The target was bacterial ribulose-phosphate 3-epimerase.

Target sequence: MKNSAIAPSLMCADFTNIKQELATMQQCGIEYLHIDIMDGVFVPNITLSSAVVKQFRTHTTIPYDYHLMITNPEQKADMIDVKDGDLVSVHYESTPHVLKAVQAYKAKGAKVGVALNPATPINVLEYLLPEIDFVLIMTVNPGFAGQKMVESALDKIADTRKFLDKRGYKNMPIEVDGNVSNENAPKMRKSGADIFVAGTSSIYAKNTSLAQSIPDFRKLIN

Starting minibinder sequence: MSRETERLLDALLEEFLDENISDEAERRDARSMYEKAKEYIRREGFGMEEAARKMYNALDEFLSL

A model of the two together, with the target as the first chain:
């Protein structure tokens, strides 16, 4: 039986108290820290430096979930500090050499996934399946705020679960990122999601603590 | 966050860098942490006094990383 996992977005963390937040996450049994790595193509000033991200490891044993939003990731593996137990996702759309990218990060000892933007069809995974360890489905579609946006994403999650199961990959996890709210997360779980990138609409909501919001969120996705 | 509060925080950063960090790569790392701390402070809506205390703690924590 697959257990769900929570990957809090480090982007949303309280950087005025980061050591305590990491300790609280570890005490609450958080499975991964979601680390967005950006090369200035999408958002020029959001990515923490790799040196700072590396230093956070001295304050926690939680493995990283690297989300690489970088072009040509196959050429940049030496820049990513991968440890045993880490997840690394590369975007299908980021390179014409996505299989080479997968292989490069697997050679560093990561569990490697492919991330799909909302418009990218799931069938691009067909010949990647023997090489990948998980799939990341981006669920954000700005044109479908509210119910329609969630329903389109839920259909894609369910179709991905069916696609993987039909091909013998029943245990391959599906990670979801974008609008992973307290309302949407249980629906995403029911559709077949396994790893939940959590942000300000759930565990980091105002006027709550991580010690309270993490257990509450875990109940929603189990 | 008010313009006055943001100017105070920016001044705290520059004083912190001048007093504690000469290495250019480390100064860039500190600025990265500062921007994330400032984003959090803005999201929470802290007043000037609380914002300054929070930022001072963030910068102090950076030195201990």
């Amino acid at each position: 039986m697959k257990n769900s996992a929570i990957a809090p977005s480090l982007m949303c963390a309280d950087f005025t108290n980061i050591k305590q937040e990491l300790a609280t996450m570890q005490q609450c049994g958080i499975e991964y820290l979601h680390i967005d790595i950006m090369d200035g193509v999408f958002v020029p000033n959001i990515t923490l430096s790799s040196a700072v991200v590396k230093q956070f490891r001295t304050h926690t044993t939680i493995p990283y979930d690297y989300h690489l939003m970088i072009t040509n990731p196959e050429q940049k593996a030496d820049m990513i500090d991968v440890k045993d137990g880490d997840l690394v996702s590369v975007h299908y759309e980021s390179t014409p050499h996505v299989l080479k990218a997968v292989q490069a990060y697997k050679a560093k000892g990561a569990k490697v996934g492919v991330a799909l933007n909302p418009a990218t069809p799931i069938n691009v995974l067909e010949y990647l399946l023997p090489e990948i360890d998980f799939v990341l489905i981006m669920t954000v579609n700005p044109g479908f705020a509210g119910q329609k946006m969630v329903e389109s994403a839920l259909d894609k999650i369910a179709d991905t679960r069916k696609f993987l199961d039909k091909r013998g990959y029943k245990n391959m996890p599906i990670e979801v990122d974008g609008n992973v709210s307290n309302e949407n997360a249980p629906k995403m779980r029911k559709s077949g999601a396994d790893i939940f990138v959590a942000g300000t609409s759930s565990i980091y909501a105002k006027n709550t603590s991580l010690a309270q919001s993490i257990p509450d969120f875990r109940k929603l996705i189990n | 966050m008010s313009r006055e509060t943001e100017r105070l925080l920016d001044a705290l950063l520059e004083e912190f860098l001048d007093e504690n960090i000469s290495d250019e790569a480390e100064r860039r790392d500190a600025r990265s942490m500062y921007e994330k701390a400032k984003e959090y402070i803005r999201r929470e809506g802290f007043g000037m006094e609380e914002a300054a205390r929070k930022m001072y703690n963030a910068l102090d924590e950076f030195l201990s990383l």

All structures were computed, and every binding outcome is a prediction drawn from a modeled interface rather than a measurement.

The first candidate carried A37N in the binder's second helix, and predicted affinity fell sharply. A37 had rested against target F15, whereas the asparagine variant could not be placed with confidence. A larger, polar side chain probably fitted poorly beside that aromatic ring. The starting design remained the template, the best design so far and the basis for the next edit.

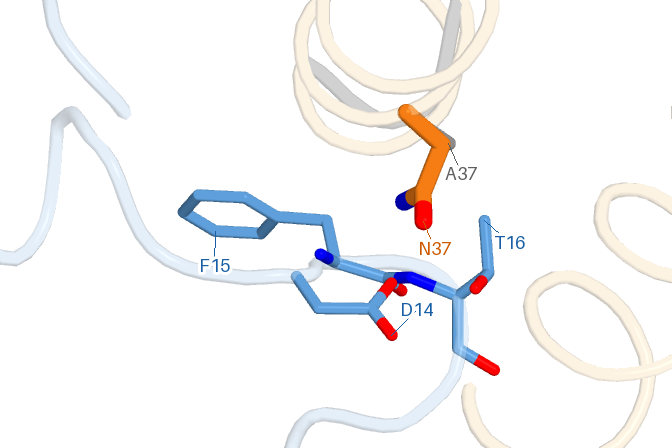
Binder edit A37N overlaid on the template's pose, with the old side chain in gray, the new one in orange and target D14, F15 and T16 in blue. These views use one predicted model apiece and draw its polar contacts as dashes; the description keeps to bonds found in a majority of the models.

E44Q, farther along the same helix, was computed to be strongly favorable. E44 had lain against target K206, which the neutral glutamine only grazed. Elsewhere, binder K36 gained contact with target M11, binder E61 formed a hydrogen bond to the backbone of target K19, and the backbone of binder L65 formed one to target Q55. Removing a negative charge beside a lysine is not an obvious benefit, so the gain may have come from a resettling of the whole interface. This candidate became the template.

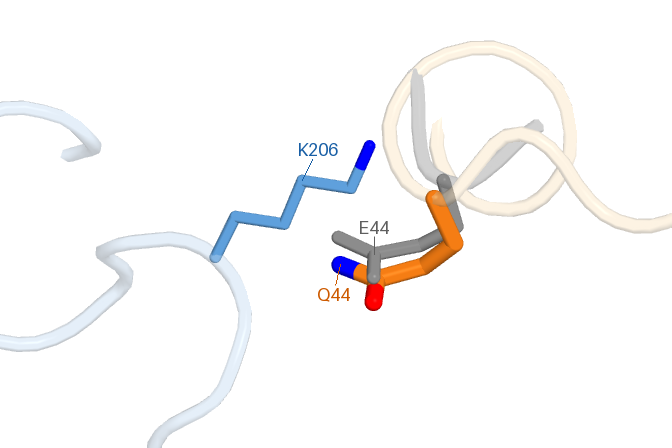
Binder edit E44Q beside target K206.

With A58W, in the third helix, predicted affinity dropped far below that of the template. The alanine had sat against target T16, and no reliable binding pose emerged with tryptophan. The bulky indole presumably had too little room.

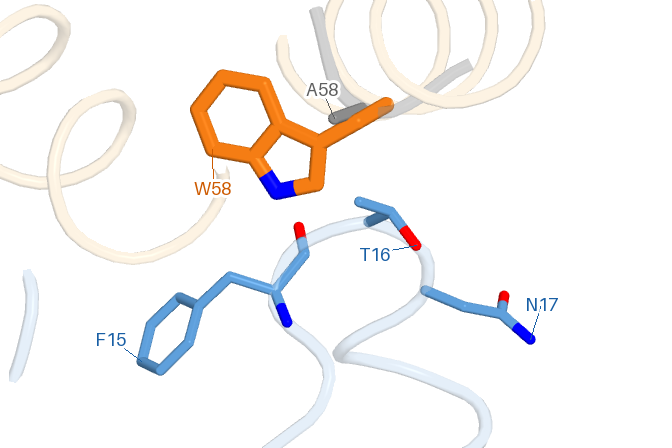
Binder edit A58W overlaid on the template's pose, near target F15, T16 and N17.

The second-helix edit R43D was computed to be highly unfavorable. The arginine had hydrogen-bonded to the backbone of target C12 and leaned on target T200, while the aspartate variant had no dependable placement. Aspartate is shorter, oppositely charged and normally unable to donate a side-chain hydrogen bond, so it probably could not fill that role.

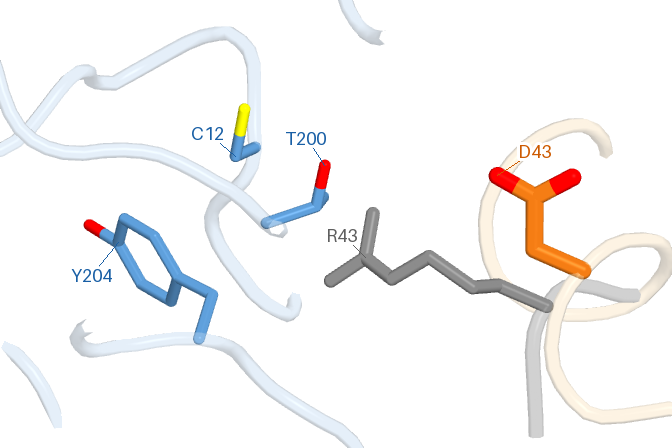
Binder edit R43D with target C12, T200 and Y204.

Predicted affinity fell with D29E, earlier in the second helix. Glutamate kept the contact with target V52 but lost the hydrogen bond that aspartate had made to target S49, and binder K36 parted from target M11. Because the charge was unchanged, the extra methylene probably carried the carboxylate out of position.

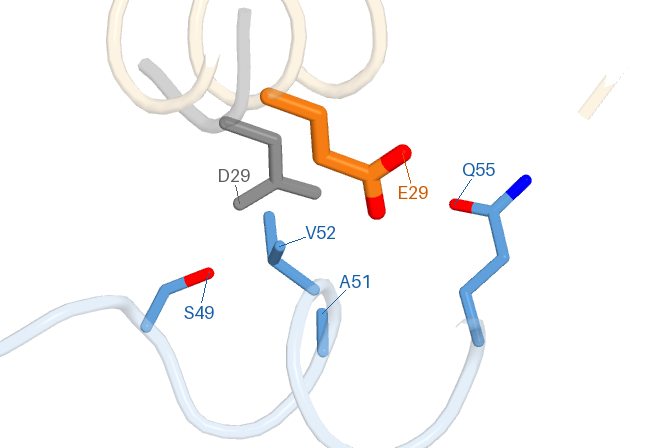
Binder edit D29E with target S49, A51, V52 and Q55.

D29Q, at the same site, lowered predicted affinity steeply. Where aspartate had engaged target S49 and V52, glutamine left the binder's position uncertain. Both longer replacements had now fared worse, suggesting that the short reach of aspartate mattered, and perhaps its charge as well.

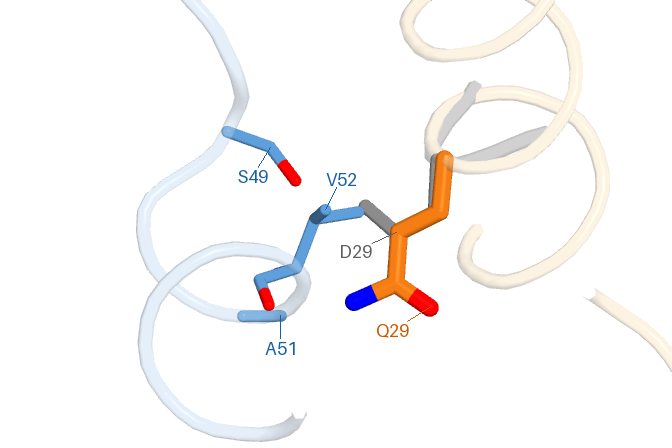
Binder edit D29Q overlaid on the template's pose, near target S49, A51 and V52.

The next candidate, A58L in the third helix, was computed to be very unfavorable. The alanine's contact with target T16 gave way to a complex that could not be modeled with confidence. Leucine is smaller than tryptophan, but it apparently still exceeded the available space.

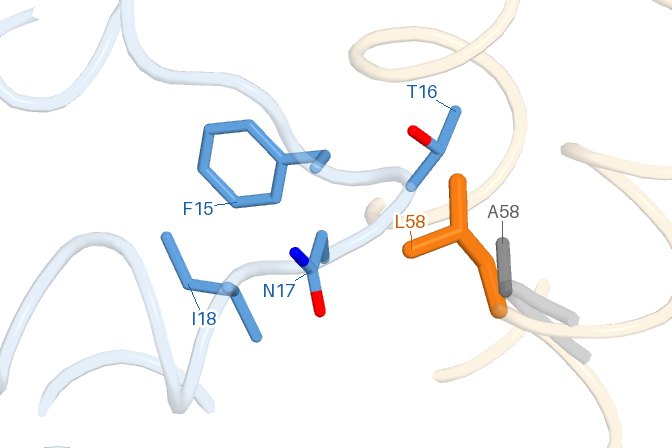
Binder edit A58L overlaid on the template's pose, near target F15, T16, N17 and I18.

E61Y, one turn farther along, caused a large fall in predicted affinity. The glutamate had touched target N17 and K19 and hydrogen-bonded to the backbone of target I18 and K19. With tyrosine, no convincing pose was found. A carboxylate can accept hydrogen bonds from neighboring backbone amides, an arrangement that a phenol was unlikely to reproduce.

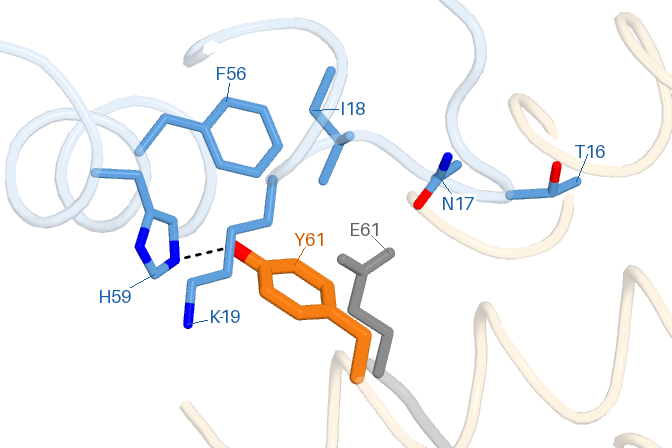
Binder edit E61Y with target residues including N17, I18 and K19.

At the binder's C terminus, L65R was computed to be strongly unfavorable. The leucine had nestled against target K19, F56 and H59, with its backbone bonded to target Q55, but the arginine variant could not be positioned reliably. Trading a hydrophobic side chain for a positive charge near target K19 may have both weakened packing and added repulsion.

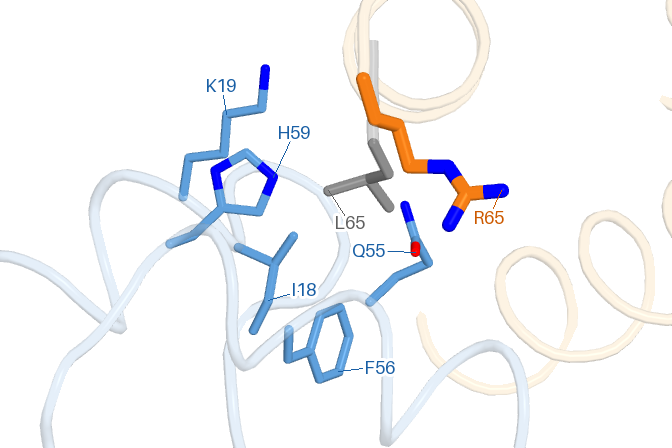
Binder edit L65R overlaid on the template's pose, near target I18, K19, Q55, F56 and H59.

Predicted affinity fell a long way with N57Y, in the third helix. The asparagine had made a hydrogen bond to the backbone of target T16, and the tyrosine variant yielded no trustworthy complex. Either the loss of that bond or the bulk of the ring could have been responsible.

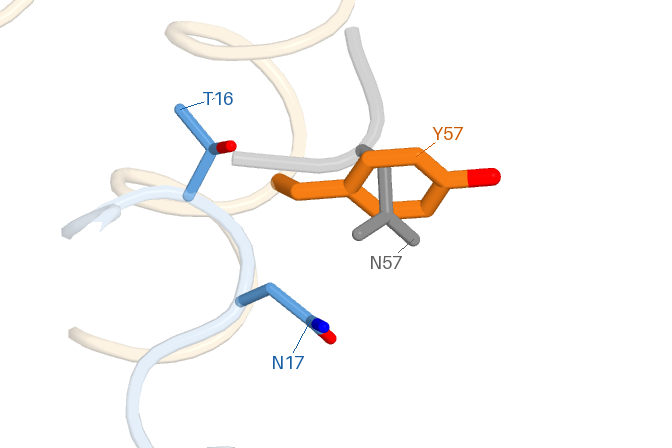
Binder edit N57Y with target T16 and N17.

M33G, in the second helix, was computed to be highly unfavorable. Methionine had spanned a hydrophobic patch formed by target F15, V52 and F56, and without it the binding mode was unresolved. Glycine probably left that patch uncovered and may also have loosened the helix.

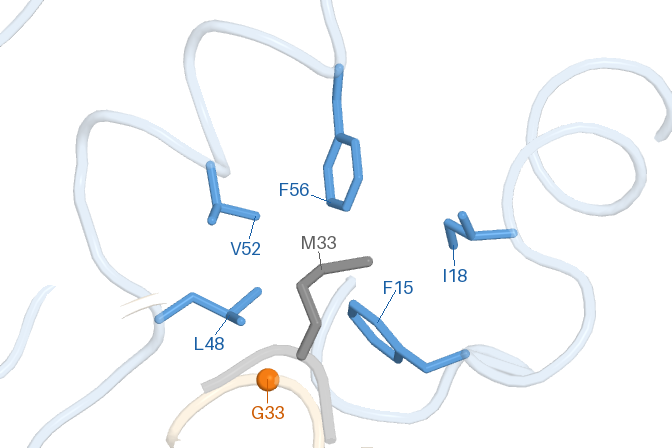
Binder edit M33G overlaid on the template's pose, near target F15, I18, L48, V52 and F56.

For Y40I, in the same helix, predicted affinity dropped sharply. The tyrosine had lain against target D14, whereas the isoleucine variant lacked a credible pose. A shorter, β-branched side chain may have been unable to cover this target loop as the flat ring had.

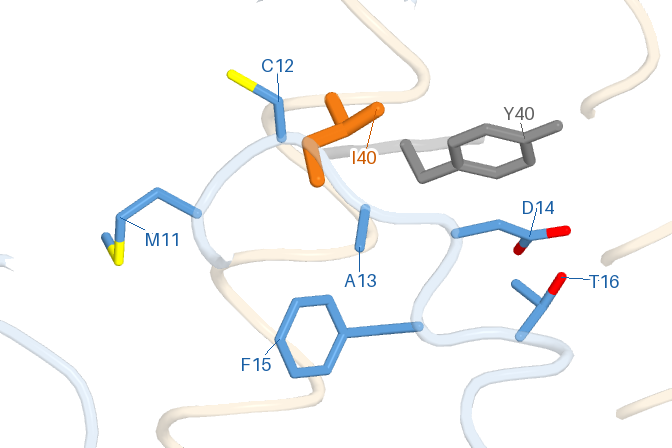
Binder edit Y40I overlaid on the template's pose, beside target residues M11 through T16.

With K36F, also in the second helix, predicted affinity rose greatly. Phenylalanine touched the same target residues as lysine had, M11, F15 and L48, and binder L65 gained contact with target I18. Those partners are all nonpolar, so an uncharged ring probably suited them better than a side chain ending in a positive charge. This candidate, carrying E44Q and K36F, became the template.

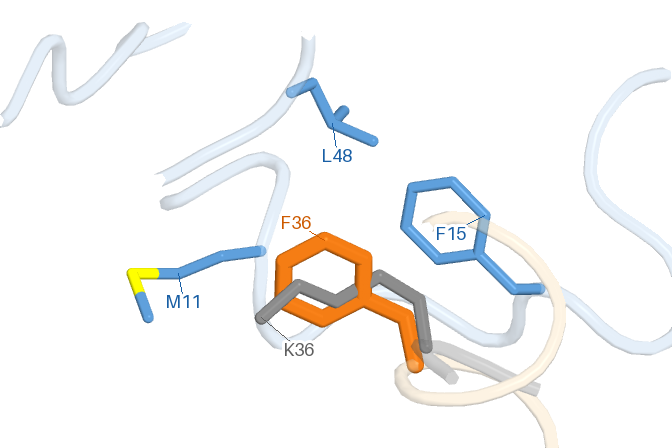
Binder edit K36F with target M11, F15 and L48.

On the new template, the third-helix edit A58V was computed to be very unfavorable. Valine still met target T16, but binder M33 lost contact with target V52, and binder E61 lost both its contact with target N17 and its hydrogen bond to the backbone of target I18. In keeping with the tryptophan and leucine results, even this modest added bulk seemed to push nearby parts of the interface apart.

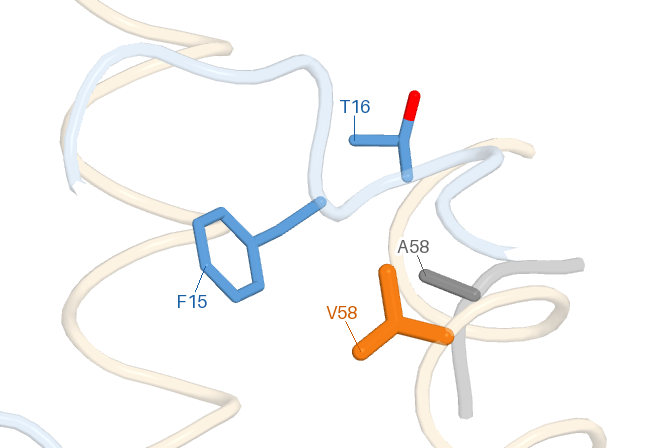
Binder edit A58V with target F15 and T16.

F36L, in the second helix, raised predicted affinity. Leucine retained the phenylalanine's contacts with target M11, F15 and L48, so the contacts alone did not explain the gain. It may have fitted the nonpolar patch more comfortably or better supported the helix. The edit was kept.

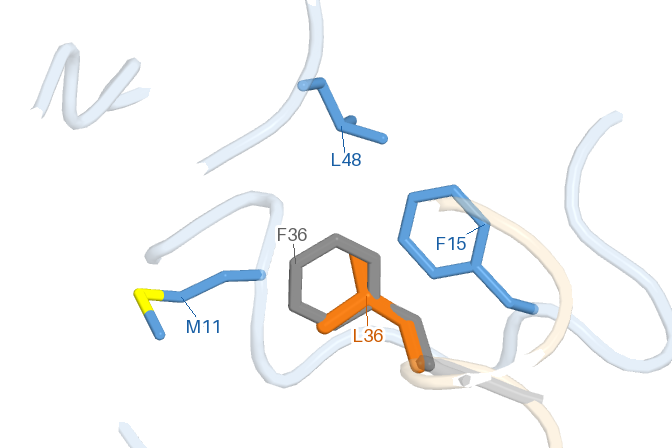
Binder edit F36L with target M11, F15 and L48.

That candidate was the best overall. It differed from the starting design by K36L and E44Q, had a confidently modeled interface and was predicted to bind far better.

Final sequence: MSRETERLLDALLEEFLDENISDEAERRDARSMYELAKEYIRRQGFGMEEAARKMYNALDEFLSL

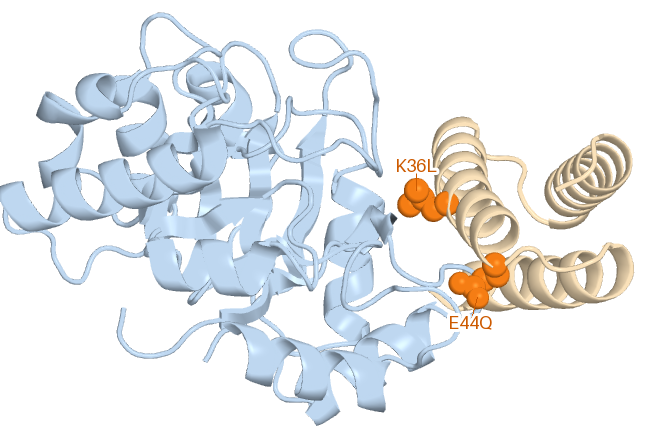
The final complex, with the target in pale blue, the binder in pale orange and the changed binder side chains, L36 and Q44, as orange spheres.

Taken together, the predictions favored a binder that covered the nonpolar surface around target F15 with methionine at position 33, alanine at 37 and a hydrophobic residue at 36, where leucine outdid phenylalanine and both outdid lysine. Around this core they favored tyrosine at binder position 40 against target D14, leucine at 65 against target F56, and glutamine over glutamate at 44.

The favored polar anchors were binder D29 to target S49, binder R43 to the backbone of target C12, and binder E61 to the backbone of target I18 and K19. Asparagine was preferred to tyrosine at binder position 57, although its hydrogen bond was absent from the final model. The predictions argued against lengthening binder D29, reversing the charge of R43, putting tyrosine at 61, stripping the side chain from 33 or charging 65. They also disfavored enlarging the binder's alanines at 37 and 58, with even valine apparently too large opposite target T16.